Q: How does a binder cover exposed hydrophobic side chains when they lie among lysines and arginines, which are costly to take out of water? That is the problem at this site on the ribonuclease P protein component of Aeromonas hydrophila subsp. hydrophila.

The target is: MPTQHTFSRELRLLTPEHFKRVFAEPVRAASPQITLLACPNTLEHPRLGLAVPKKALKRAVWRNRVKRVVRESFRLNQANLPAIDIVVIAKAGVKEMDNEELFKLLEKLWRTLSRRCNG

The starting nanobody is: QVQLVESGGGVVQPGRSLRLSCAASGSTDDVYEMGWYRQAPGKQRELVASINILIDFTNYADSVKGRFTISRDNSKNTMYLQMNSLKPEDTAVYYCYAKDLGLDSPRSSGSSNYWGQGTQVTVSS

A: Every structure and binding effect here comes from computation, not measurement. Initially, the binder's Y32 in CDR1 and N52 and L54 in CDR2 gather around target F23, while its I55 and F57 meet target P16. In CDR3, L101 and G102 make backbone hydrogen bonds to target R28. Each trial is compared with the parent, the best design up to that point.

Q: What happens in trial 1, with D to I at position 104 and S to Q at position 108?

A: Both are in CDR3, where D104 has no lasting contact and S108 grazes target R28. The pair gives a predicted gain and is carried forward. I104 lies against target P26, R28 and L37, while Q108 has no regular partner. The pose shifts, costing G102 its hydrogen bond and L101 its contact with target L37. Added nonpolar packing plausibly outweighs this, though neither mutation is tested alone.

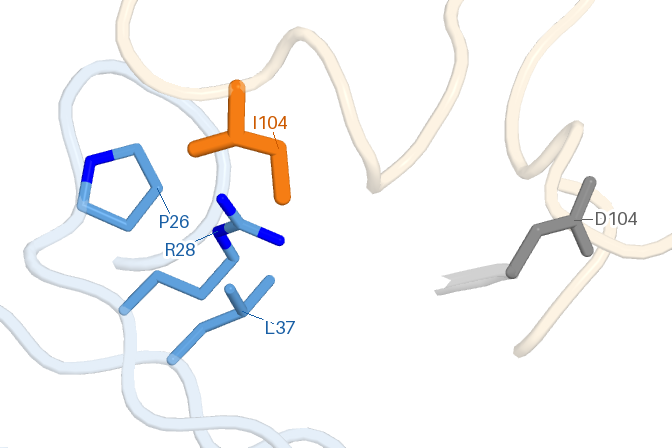
D to I at position 104 beside target P26, R28 and L37, with the old binder overlaid on the new pose, the old side chain gray, the new orange and target residues blue. In every panel, a dashed line is a polar contact in that particular model; the discussion ignores those that don't recur across predictions.

Q: Trial 2 is N to Y at position 52. How does it fare?

A: In this parent, N52 only brushes target F23. The predicted loss is large, so the parent stays. Y52 meets target P16 and K20, hydrogen bonding to the lysine, but the pose shifts. Despite new contacts elsewhere, binder L54, L101 and I104 leave target F23, I89 and P26, respectively. In this setting, accommodating the ring seems to disturb useful packing.

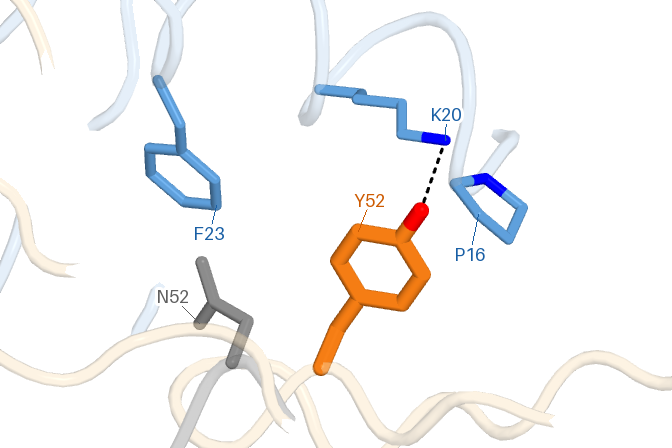
N to Y at position 52, with target P16, K20 and F23.

Q: And trial 3, G to E at position 102?

A: G102 now has only glancing contact with target R28. The mutation is expected to enhance affinity and joins the parent. E102 forms salt bridges with target R28 and K91, while binder P106 reaches target R116 and binder Q108 reaches target E25. A carboxylate likely suits this positively charged spot.

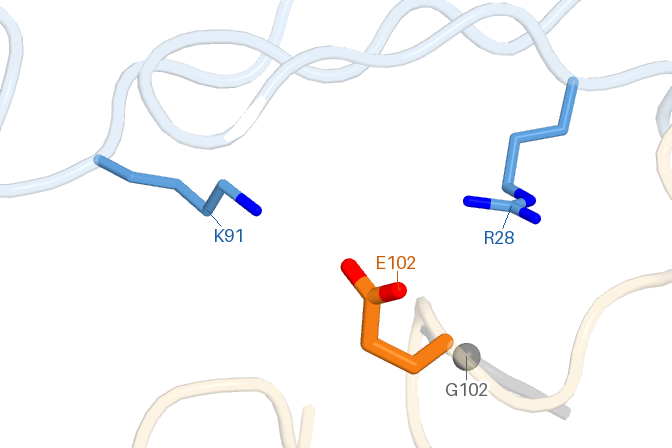
G to E at position 102, with target R28 and K91.

Q: Trial 4 combines L to E at position 101 with S to G at position 105. What follows?

A: L101 rests against target I89, and S105 skims target P26 and R28. This is predicted to be severely damaging and is dropped. No reliable binding arrangement emerges, so new contacts cannot be described. Placing a charge against hydrophobic surface may be costly, and glycine may loosen CDR3.

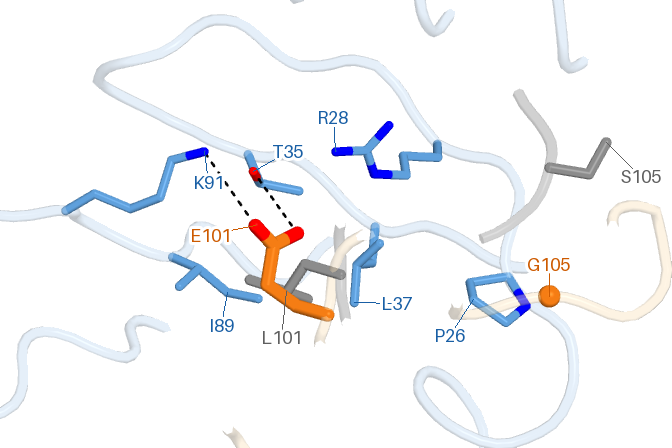
L to E at position 101 and S to G at position 105, with target P26, R28, T35, L37, I89 and K91.

Q: What about trial 5, N to Y at position 52 with F to D at position 57?

A: N52 brushes target F23, and F57 lies against target P16 and K20. The modelled interface improves, and both mutations enter the parent. Y52 contacts target K20 and F23, and D57 forms a salt bridge with K20. That lysine also gains packing from binder I55 and a backbone hydrogen bond from binder T58. Given trial 2, tyrosine apparently depends on context. The smaller aspartate may make room for it, although the parent has also acquired E102 since then.

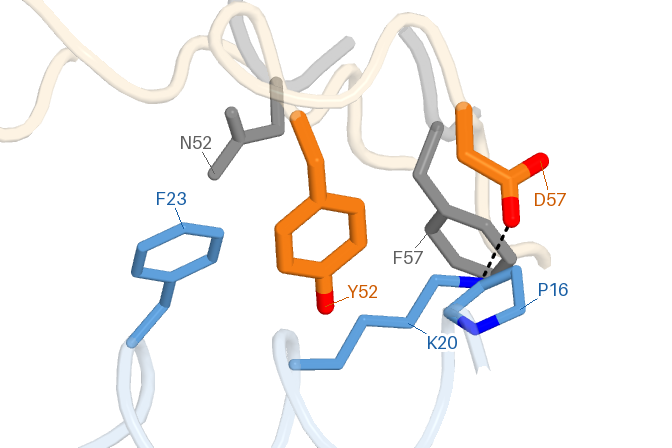
F to D at position 57 and N to Y at position 52, with target P16, K20 and F23.

Q: What does L to Y at position 54 do in trial 6?

A: L54 sits against target F23 and I89. The swap is predicted to be neutral, and leucine stays. Y54 keeps those partners and adds target A51 and P53, so there seems to be room for a ring but no net reward.

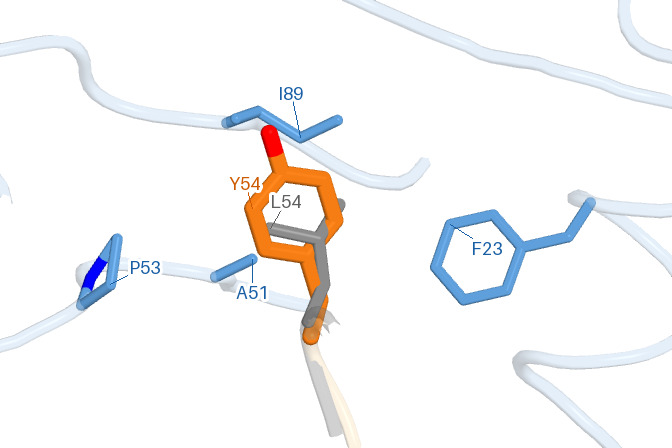
L to Y at position 54, with target F23, A51, P53 and I89.

Q: And trial 7, D to L at position 29?

A: This CDR1 aspartate just reaches target K55. Leucine is predicted to be tolerated, leaving the parent as it is. L29 finds no stable partner, which suggests a peripheral position.

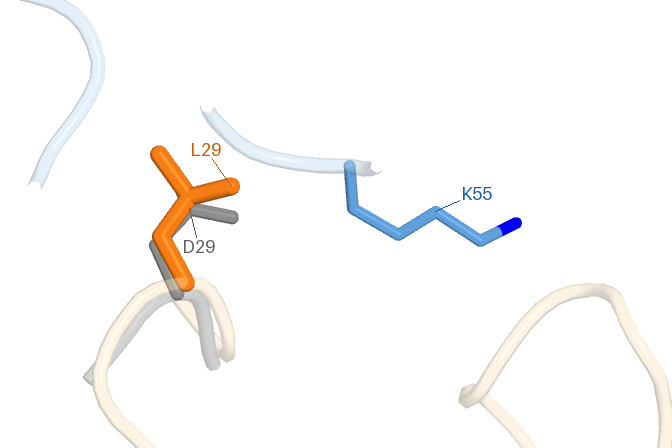
D to L at position 29, with target K55.

Q: How does trial 8, D to T at position 29, compare?

A: The same faint contact with target K55 is at stake. Predicted affinity is about unchanged, and D29 remains. T29 does not engage the target either, so the charge here appears dispensable.

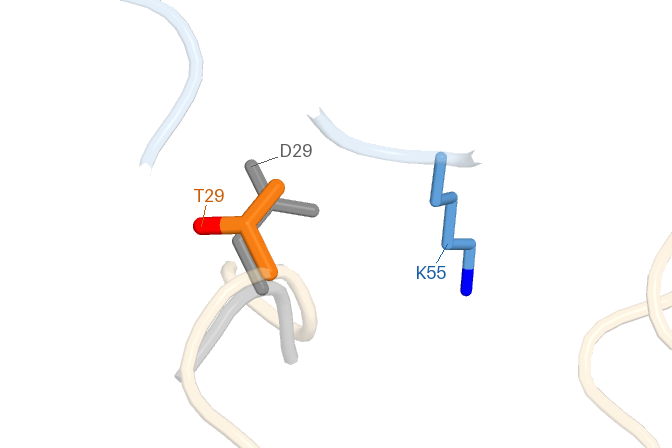
D to T at position 29, with target K55.

Q: Trial 9 pairs Y to F at position 52 with G to E at position 110. What is the result?

A: Y52 touches target K20 and F23, while G110 in CDR3 has no consistent contact. The pair is expected to reduce affinity and is not kept. F52 retains both partners and E110 gains none, but binder I55 loses target K20 and F23, and binder T58 loses its hydrogen bond. The tyrosine hydroxyl may help organize CDR2, though this trial alone cannot separate the mutations.

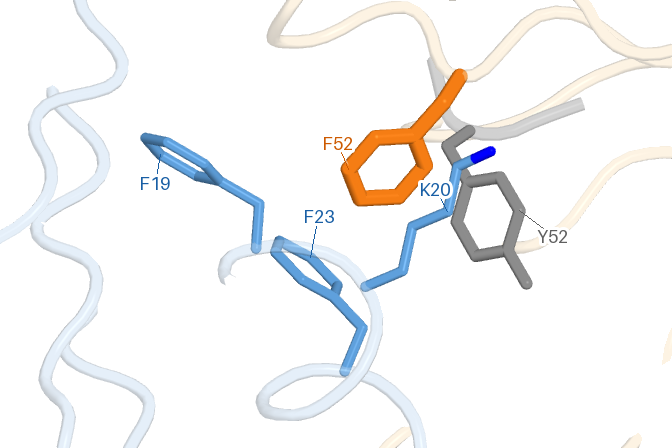
Y to F at position 52, with target F19, K20 and F23.

Q: What of trial 10, D to F at position 30 and Y to N at position 52?

A: D30 in CDR1 forms a salt bridge with target K91, and Y52 covers target K20 and F23. The modelled interface deteriorates sharply, so the parent stands. F30 touches K91 without pairing its charge, and N52 contacts only F23. Binder I55 and D57 also lose packing against K20. Either disruption, or both, could be responsible.

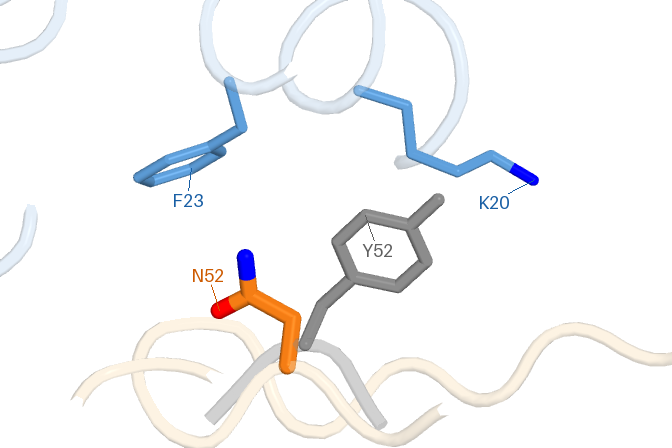
Y to N at position 52, with target K20 and F23.

Q: Trial 11 has L to Y at position 101 and G to V at position 110. How does that go?

A: L101 nestles against target T35, L37 and I89 and makes a backbone hydrogen bond to target R28, while G110 is unengaged. The result is a predicted loss, and neither is retained. Y101 preserves those contacts and reaches target K91, whose salt bridge with binder D30 disappears. V110 grazes target P26. The longer ring may intrude on that charge pair, though valine could contribute.

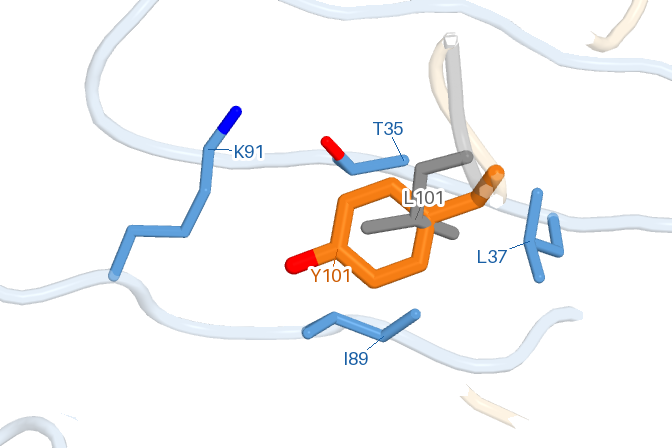
L to Y at position 101, with target T35, L37, I89 and K91.

Q: And trial 12, Y to R at position 32 with T to A at position 58?

A: Y32 leans on target F23, and T58 has its backbone hydrogen bond to target K20. The combination is predicted to be strongly deleterious and is discarded. The binder cannot be placed with confidence. Since alanine keeps the backbone groups, trading an aromatic ring for a positive charge near this basic surface is the likelier cause, but that is unproven.

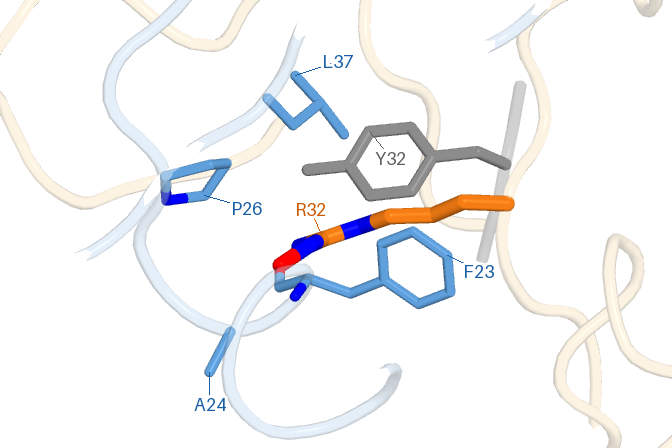
Y to R at position 32, with target F23, A24, P26 and L37.

Q: What comes of trial 13, G to P at position 110?

A: G110 has no regular partner. There is no appreciable predicted change, and the parent is retained. P110 only skims target E25, and the loop apparently accepts a stiffer backbone here.

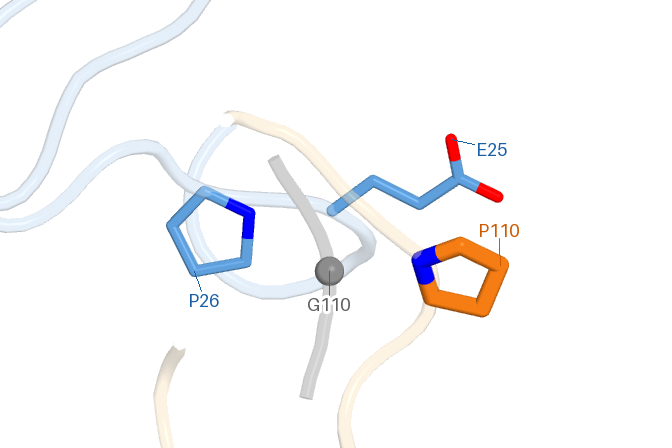
G to P at position 110, with target E25 and P26.

Q: Trial 14 makes E to Y at position 102 and P to Q at position 106. What happens?

A: E102 forms a salt bridge with target R28, and P106 lightly touches target R116. A large predicted loss rules the pair out. Q106 settles against R116, but Y102 holds no lasting contact, and the bridge from binder D30 to target K91 also goes. Lost charge pairing is a plausible cause, though the mutations are not separated.

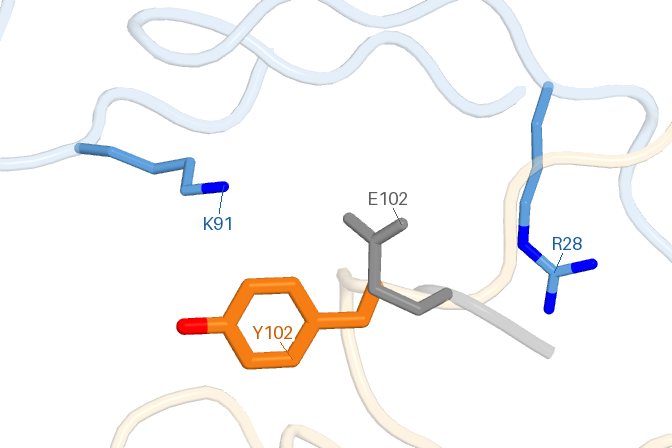
E to Y at position 102, with target R28 and K91.

Q: How about trial 15, D to Y at position 30 and S to T at position 109?

A: D30 pairs with target K91, while S109 in CDR3 is unengaged. These mutations are predicted to be damaging and are left behind. Y30 lies against K91 without a salt bridge, T109 finds no partner, and binder T58 and L101 lose their backbone hydrogen bonds. Together with trial 10, this suggests that a ring is a poor substitute for the acid, although both trials include another mutation.

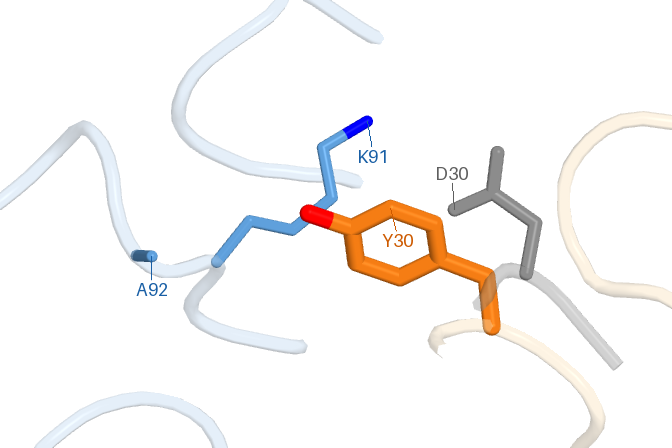
D to Y at position 30, with target K91 and A92.

Q: And I to Y at position 104, in trial 16?

A: I104 fits against target P26, R28 and L37. The modelled interface deteriorates, so isoleucine stays. Y104 makes no persistent contact, and binder E102 loses its salt bridge with R28. The spot probably suits a compact aliphatic group better than a long ring with a polar tip.

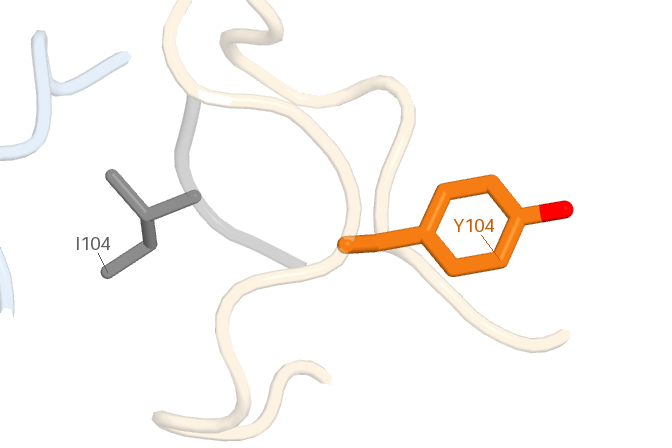
I to Y at position 104, with the old binder overlaid on the new pose.

Q: Trial 17 is G to E at position 110 alone. What does it show?

A: G110 again has no steady contact to give up. Glutamate is predicted to be neutral and is not adopted. E110 remains unengaged, though binder L101 loses its backbone hydrogen bond. This points to the mutation at position 52 as the likelier source of the predicted loss in trial 9.

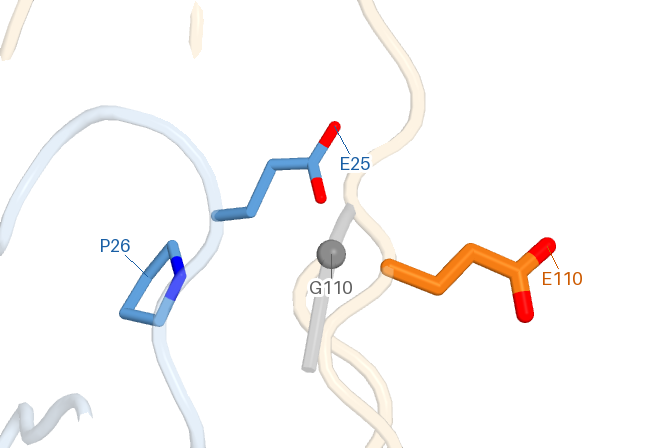
G to E at position 110, with target E25 and P26.

Q: What about trial 18, T to S at position 58?

A: T58 makes a backbone hydrogen bond to target K20. Serine is predicted to be tolerated, without displacing the parent. S58 keeps the bond, as one might expect of a backbone interaction, and binder N59 gains packing and a hydrogen bond with the same lysine.

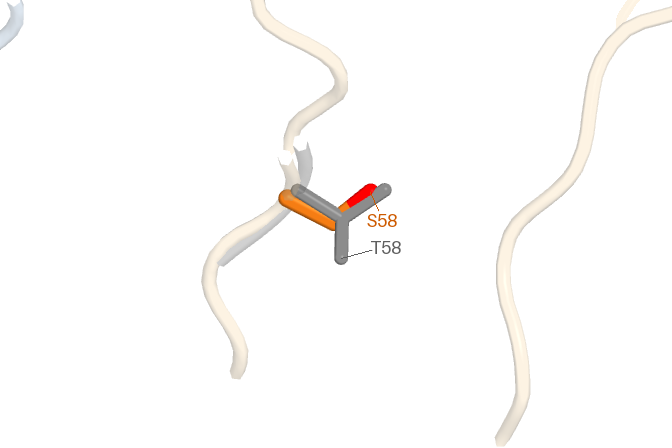
T to S at position 58 of the binder.

Q: Which design is best overall?

A: The parent from trial 5, with a large predicted gain over the start and a confidently modelled interface. It carries N to Y at position 52, F to D at position 57, G to E at position 102, D to I at position 104 and S to Q at position 108.

Its sequence is: QVQLVESGGGVVQPGRSLRLSCAASGSTDDVYEMGWYRQAPGKQRELVASIYILIDDTNYADSVKGRFTISRDNSKNTMYLQMNSLKPEDTAVYYCYAKDLELISPRQSGSSNYWGQGTQVTVSS

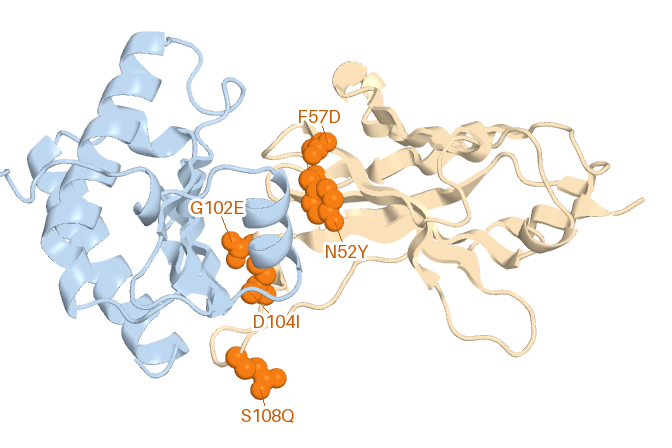
The whole final complex, with the target pale blue, the binder pale orange and side chains that differ from the start as orange spheres.

Q: What does this target want from a binder?

A: The predictions favor hydrophobic packing bordered by acids. Binder Y32, Y52, L54 and I55 surround target F23 with aromatic and aliphatic side chains, with tyrosine at 52 favored only in the company of D57 and E102. Aliphatic residues suit the neighboring surface, where binder L101 covers target T35, L37 and I89, and binder I104 covers target P26, R28 and L37. Around them, binder D30, D57 and E102 pair with target K91, K20 and R28, respectively.

The predictions argue against rings in place of the acids at binder positions 30 and 102, tyrosine at 101 or 104, and arginine at 32 or glutamate at 101, though most of that evidence comes from paired mutations. Binder positions 29 and 110 accept varied side chains, 54 accepts tyrosine and 58 accepts serine, all without a predicted gain.